Q: The target is a lipocalin-like domain-containing protein from Flavobacteriaceae: MKIKFLLLFLATGLFFSCSSDSDDDNSKEDSIVGVWQAYELKVNNDTASDDEKNARDLLAYLTAKECYVLSFEFKADLTVTIENSVEYLERDGFDIPCPTEKDTETTVYVYADGTLTYTDEDQQEISVDVTIDGDIMTVDAADLDIPNLSAGGQLLFKRK

The starting minibinder is: QESRAEREERRRRWREGNETMVEIFRELLRDVGRDLIRGRRELEEYIETEGVVDEEEAERMLRQFEEDNEPLIRIIFGGNQ

Backbone model:
């Protein structure tokens, strides 16, 4: 009896492995692993402030010239590297050039059940809801349930 | 298991991050807007001082300034034009 249960347990384990092998198995799985660049800020035009709408439009301007000021690299070893150039944006006459300086930080992350958790530079744990659909990662502001701030805002990242 | 208080703090920190980016973008756009206003005024003064008497040429110079800077002019001044 014990030997039969052990063999069935091993066969079940192999079955799960075989299922994983044959499923989809394309490199297009909805894995968080990879490099992601913020490219679009969606706002609710009915409830968003003028500053939020202008931020949407400025991020689109930067994206149109292939300038990405916020990016994440998630590695399979559960480290994430965050590159942030937002504070290095400066005007140059009538233009906003793409900055060459960035703040870089590497920390640990957990992504489970649609929730990304990582530690920020102030040693505080940040958790956000994250949806991945192919090459698009969406940070959903639905959990930001404050009417004037969470007006349906979403930050969209594309997989590099 | 995340408590209600922990969820509320998580949401607060996310909002603060987003507002910081929005605030930086706001100040940046205000600064560019001031530069655009001054730049157009300087072009108008140049047209008057250097004697650009052909009205069509003067208008073309101002239109070219607006076209050269159109993406940011649209963002800063243009909502519903």
């Amino acid at each position: 009896m014990k030997i039969k249960f052990l063999l069935l347990f091993l066969a079940t384990g192999l079955f799960f492995s075989c299922s994983s092998d044959s499923d989809d198995d394309n490199s297009k799985e909805d894995s968080i692993v990879g490099v992601w660049q913020a490219y679009e800020l969606k706002v609710n035009n009915d409830t968003a402030s003028d500053d939020e709408k202008n931020a949407r439009d400025l991020l689109a301007y930067l994206t149109a010239k292939e300038c990405y000021v916020l990016s994440f690299e998630f590695k399979a070893d559960l480290t994430v590297t965050i590159e942030n150039s937002v504070e290095y944006l400066e005007r140059d006459g009538f233009d906003i050039p793409c900055p060459t300086e960035k703040d870089t930080e590497t920390t640990v992350y957990v992504y489970a059940d649609g929730t990304l958790t990582y530690t920020d530079e102030d040693q505080q744990e940040i958790s956000v809801d994250v949806t991945i659909d192919g090459d698009i990662m969406t940070v959903d502001a639905a959990d930001l349930d404050i009417p004037n701030l969470s007006a349906g805002g979403q930050l969209l990242f594309k997989r590099k | 298991q995340e408590s209600r208080a922990e969820r509320e703090e998580r949401r607060r920190r996310w909002r603060e991050g987003n507002e910081t980016m929005v605030e930086i973008f706001r100040e940046l756009l205000r600064d560019v807007g001031r530069d655009l206003i001054r730049g157009r005024r300087e072009l108008e003064e140049y047209i008057e001082t250097e004697g650009v008497v052909d009205e069509e040429e003067a208008e073309r110079m101002l239109r070219q300034f607006e076209e050269d800077n159109e993406p940011l002019i649209r963002i800063i001044f243009g909502g519903n034009q």

A: Every structure and binding effect discussed here is predicted by computation, not measured.

Q: Binder D35 forms a salt bridge with target R91 and touches F94. Would D to L at position 35 likely compromise the hold?

A: Yes, the predicted hold loosens. Leucine touches both residues but cannot pair with the arginine's charge. Binder D31 takes over the bridge, apparently without making up the loss.

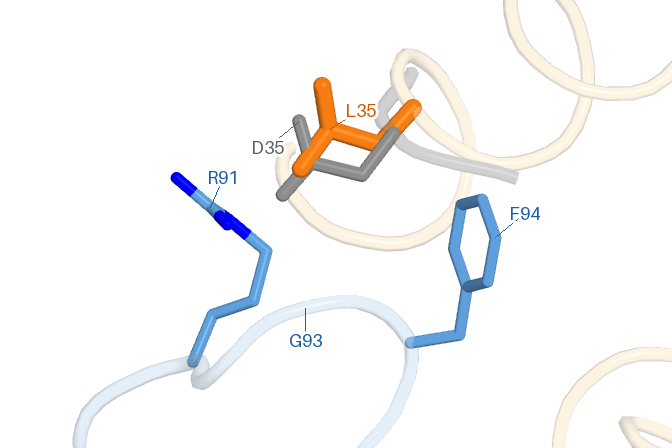
D to L at 35 beside target R91 and F94, with the old side chain gray, the new orange and the target blue. Throughout, dashed lines are the polar contacts of just the one model drawn; only those that persist from model to model count as bonds in the text.

Q: Take R to F at position 15, N to R at 18, E to Q at 19 and L to V at 72. R15 rests on target L144, N18 grazes it, E19 has no steady partner, and L72 meets target Y61, D95 and I96. Which binds more tightly, variant or incumbent?

A: The incumbent, still the starting design, by a wide predicted margin. The variant has no reliable placement, and no single swap can be blamed.

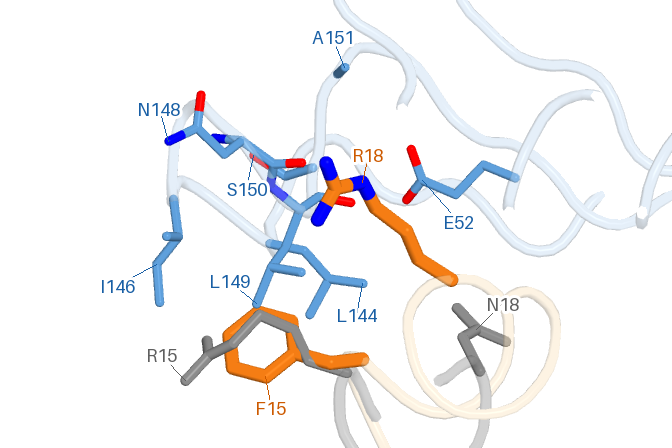
R to F at 15 and N to R at 18, overlaid on the earlier pose near target L144 and I146.

Q: Consider V to R at position 32, P to D at 71, L to I at 72 and I to Q at 75. V32 touches target R91, F94 and I96, while the others all meet target Y61. Does this favour binding?

A: It strongly disfavours predicted binding, leaving the pose uncertain. Charged and polar groups may suit these largely nonpolar contacts poorly, though their effects are not separated.

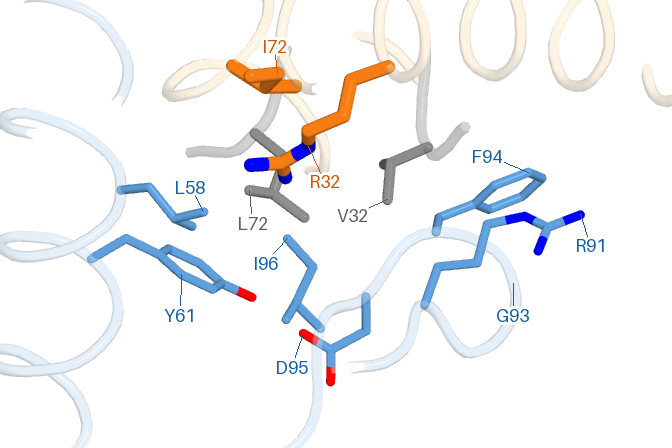
V to R at 32 and L to I at 72, overlaid on the earlier pose near target Y61, F94 and I96.

Q: Do L to I at position 36, G to A at 39, F to D at 65 and L to F at 72 together affect binding? L36 and F65 lie against target F94, G39 skims it, and L72 sits by target Y61.

A: Yes, they weaken predicted binding, and no dependable pose emerges. Disturbing the cover around F94 is one possible cause.

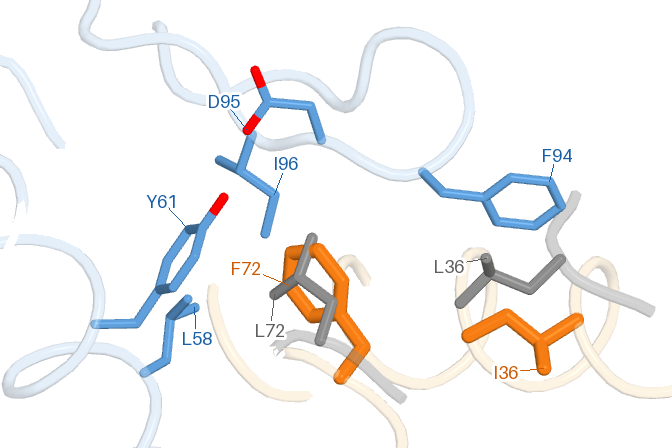
L to F at 72 and L to I at 36, with target Y61, F94 and I96.

Q: What is the effect of L to K at position 36, where leucine contacts target F94?

A: Negative, with a large predicted loss and no settled pose. A charged group is probably a poor substitute for leucine against that ring.

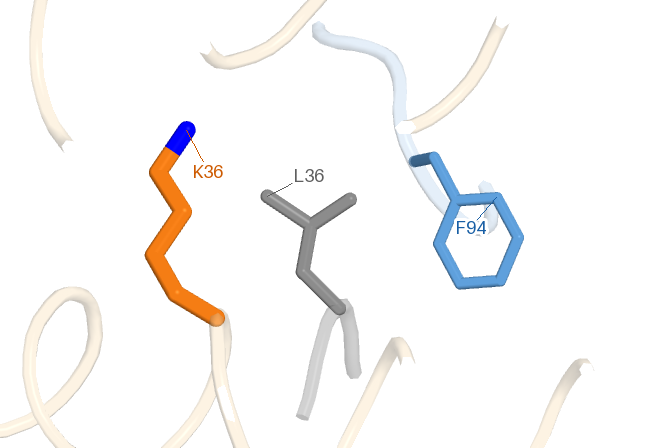
L to K at 36, overlaid on the earlier pose beside target F94.

Q: Binder F25 nestles among target A55, L58, L59 and L89. Would F to Y at position 25 likely compromise the hold?

A: Yes, the modelled hold weakens and the placement becomes uncertain. This greasy pocket may offer neither room nor a hydrogen-bond partner for the added hydroxyl.

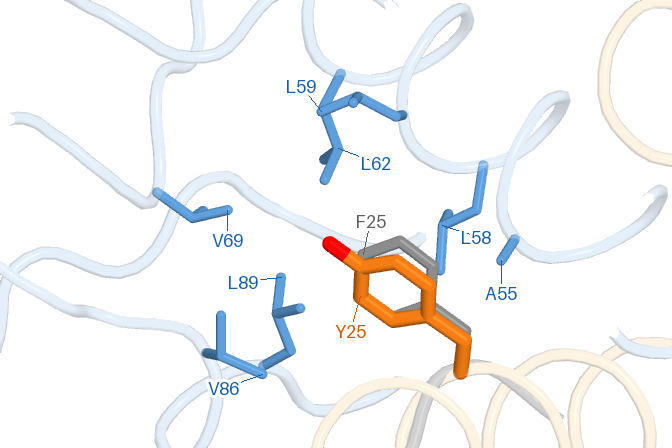
F to Y at 25 among target A55, L58, L59 and L89.

Q: Compare the incumbent with L to E at position 36, again replacing the leucine on target F94. Which binds more tightly?

A: The incumbent is predicted to, by far, and the variant cannot be placed reliably. Either charge fares badly here, suggesting that nonpolar packing is what matters.

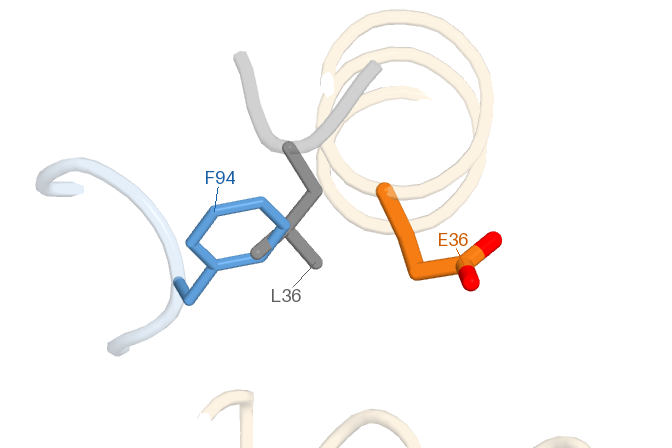
L to E at 36 beside target F94.

Q: Does L to Q at position 72, where leucine meets target Y61, D95 and I96, favour or disfavour binding?

A: It heavily disfavours predicted binding, with no trustworthy pose. Glutamine is close to leucine in size, so its polar amide is the likelier problem.

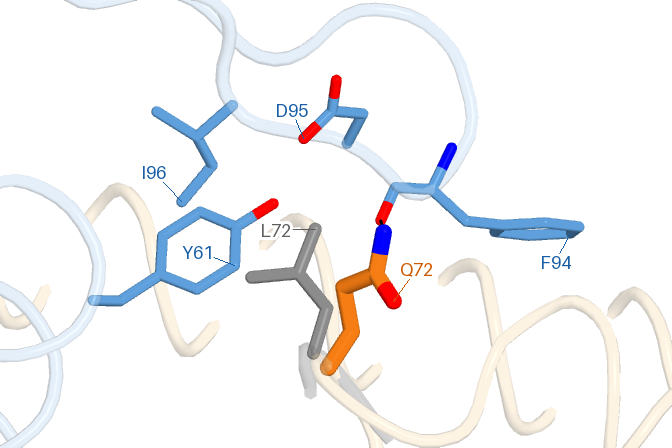
L to Q at 72 near target Y61, D95 and I96.

Q: Now R to G at position 13, F to L at 25, L to Y at 36 and L to F at 72. The old residues touch target I126, the L58 pocket, F94 and Y61, respectively. Does anything happen to binding?

A: Yes, it is predicted to weaken sharply, and the pose is unresolved. Leucine might underfill the pocket and glycine might loosen the first helix, but neither is tested alone.

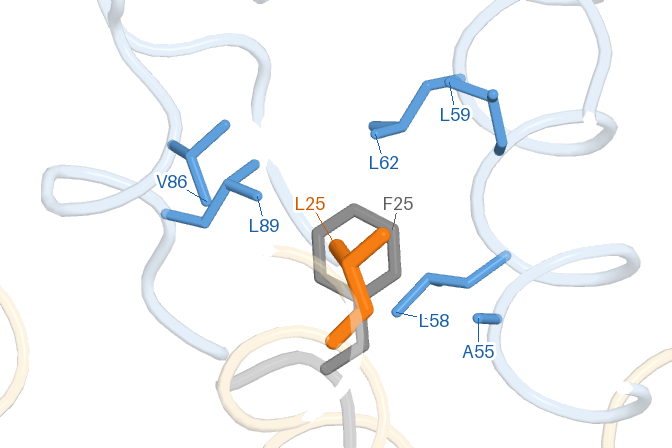
F to L at 25 among target A55, L58, L59 and L89.

Q: What about L to M at position 72, replacing the leucine against target Y61, D95 and I96?

A: Positive in the prediction, so this variant becomes the incumbent. M72 keeps only the Y61 contact, and binder L28 loses touch with target R91 and I96, so the contacts do not explain the gain. A flexible, nonpolar chain may simply sit better against the ring.

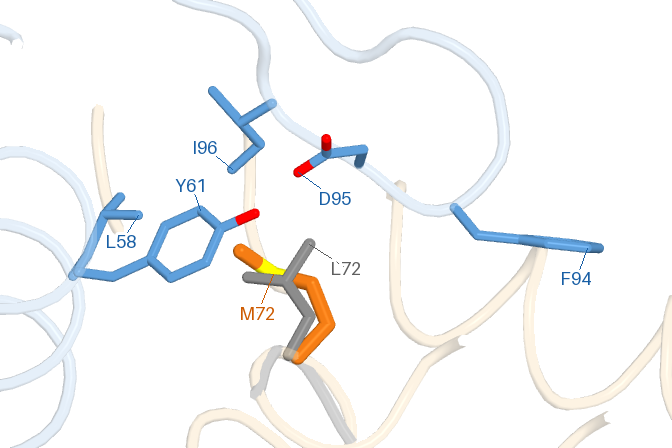
L to M at 72 near target Y61 and I96.

Q: Binder N69 touches target F94. Would N to Y at position 69 likely compromise the hold?

A: Yes, a looser hold is expected. Tyrosine still meets F94, but the binder shifts, perhaps to accommodate the bulkier ring.

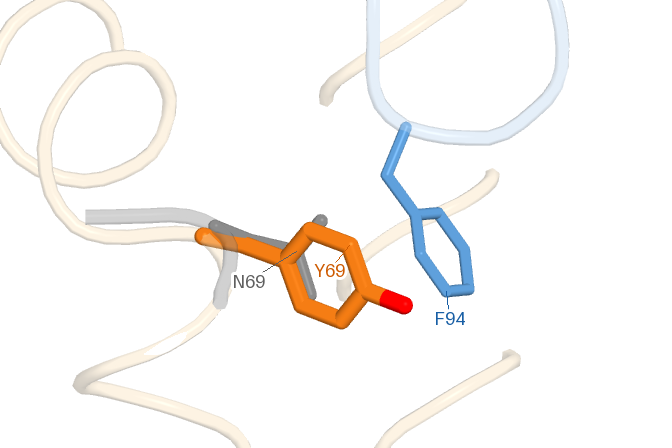
N to Y at 69 beside target F94.

Q: Binder I24 lies on target V86 and E87. With I to A at position 24, which binds more tightly, variant or incumbent?

A: The incumbent, as modelled. Alanine only brushes V86, and the pose moves. Binder L28 regains target I96, but that seems not to offset the lost packing.

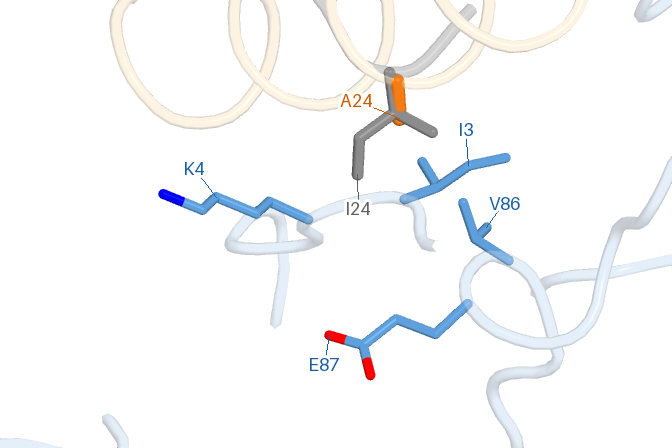
I to A at 24 near target V86 and E87.

Q: Binder E16 has no lasting target contact. Does E to Q at position 16 favour or disfavour binding?

A: Neither, by prediction, so the incumbent stays. The pose shifts, but glutamine also finds no steady partner, so this charge probably matters little.

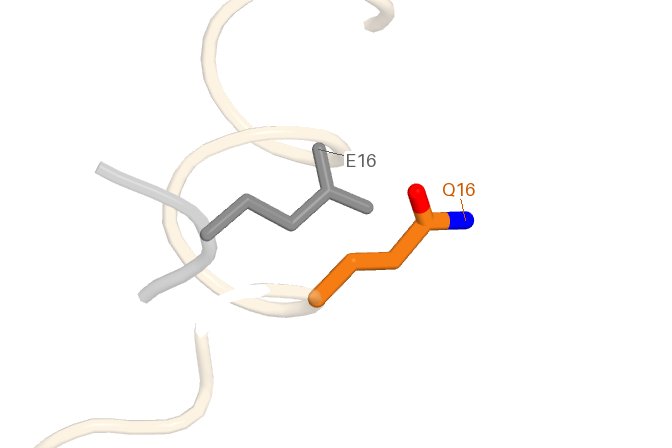
E to Q at 16, with the old binder overlaid on the new pose and no target residue close by.

Q: Take R to E at position 12, W to Y at 14, V to I at 52 and E to A at 70. Only W14 steadily touches the target, now at V139 and A141. Does this set change binding?

A: Yes, it strengthens predicted binding, and all four swaps join M72 in the incumbent. None of the new residues makes a steady contact, but the pose shifts and binder V22 reaches target L149. The benefit may be indirect and cannot be assigned to one swap.

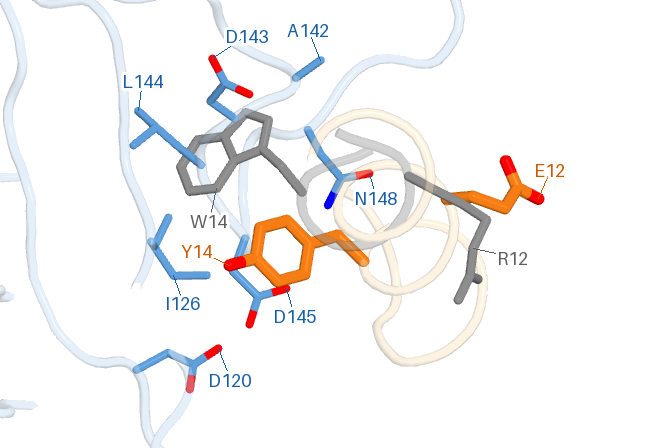
W to Y at 14 and R to E at 12, with the old binder overlaid on the new pose near target D143 and L144.

Q: Binder L29 rests against target N54 and L58. What is the effect of L to A at position 29?

A: Negative, and the predicted drop is steep. Alanine scarcely reaches L58, probably leaving a gap. As the binder shifts, its I75 meets target L58 and its V22 loses target L149.

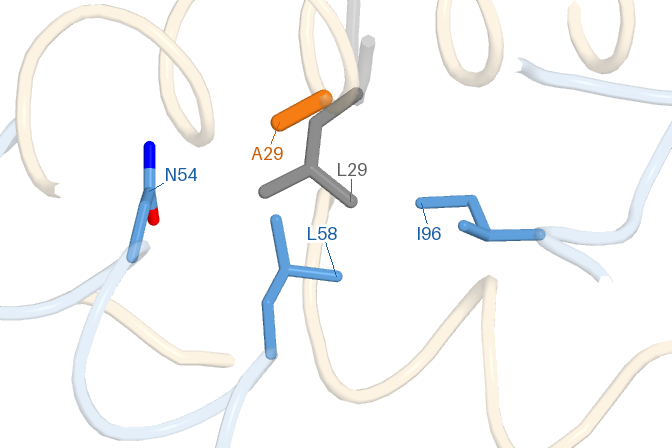
L to A at 29 near target N54 and L58.

Q: Would L to R at position 29, replacing that same leucine on target N54 and L58, likely compromise the hold?

A: Yes, severely in the prediction, with no clear pose. Together with alanine, this suggests the spot needs both bulk and nonpolar character.

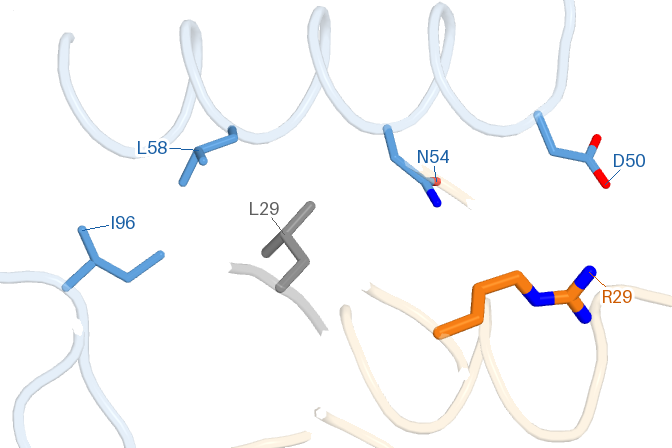
L to R at 29, overlaid on the earlier pose near target N54 and L58.

Q: Binder G17 makes no steady target contact. With G to N at position 17, which binds more tightly, variant or incumbent?

A: The variant is predicted to, and it becomes the incumbent. N17 has no steady partner either, but binder E23 gains a hydrogen bond to target N148. The swap may subtly reshape the turn leading into the second helix.

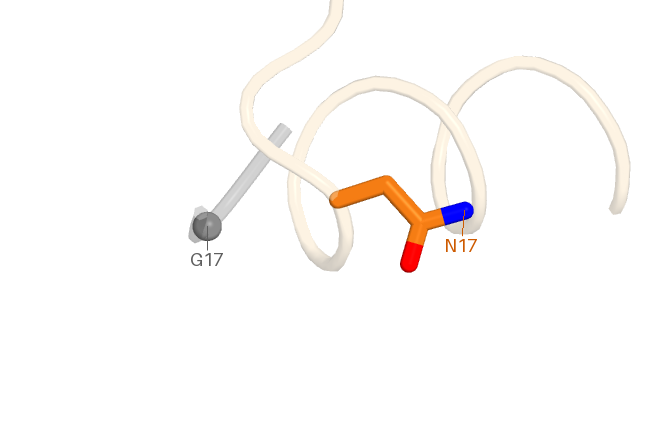
G to N at 17, with the old binder overlaid on the new pose and no target residue close by.

Q: Which design is best overall?

A: This last variant, predicted to bind far better than the start, with a confidently modelled interface. It carries E12, Y14, N17, I52, A70 and M72: QESRAEREERRERYRENNETMVEIFRELLRDVGRDLIRGRRELEEYIETEGIVDEEEAERMLRQFEEDNAPMIRIIFGGNQ

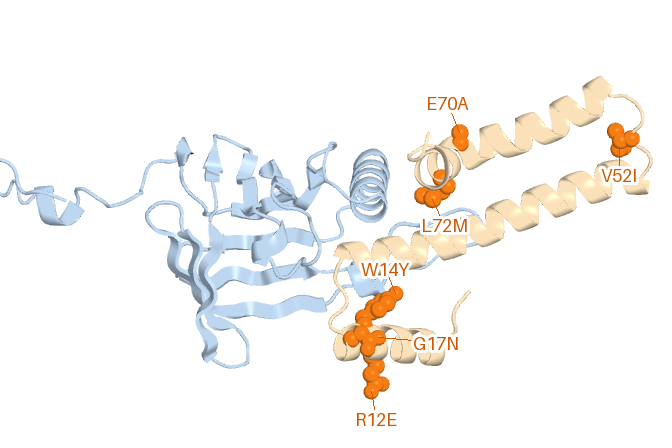
The final complex, with the target pale blue, the binder pale orange and side chains that differ from the start as orange spheres.

Q: What does this target want from a binder?

A: The predictions favour a nonpolar face on the second and third helices. Binder F25 fills the pocket of target A55, L58, L59 and L89, while I24 covers target V86 and L29 covers target L58. Binder V32, L36, F65 and N69 surround target F94, and M72, preferred over leucine, lies against target Y61 and I96 in the final model.

Polar contacts edge this face. Binder D35 pairs with target R91, binder R26 with target D51, and binder E23 with target N148. The first helix ends up near target E87 and Y88, with binder R7, R11 and R15 bridging to nearby acidic residues, though no single swap tests those bridges.

The predictions argue against charge at binder positions 29 and 36, polar groups at 25 and 72, shrinking 24 or 29 to alanine, a bulky ring at 69, and giving up the acid at 35.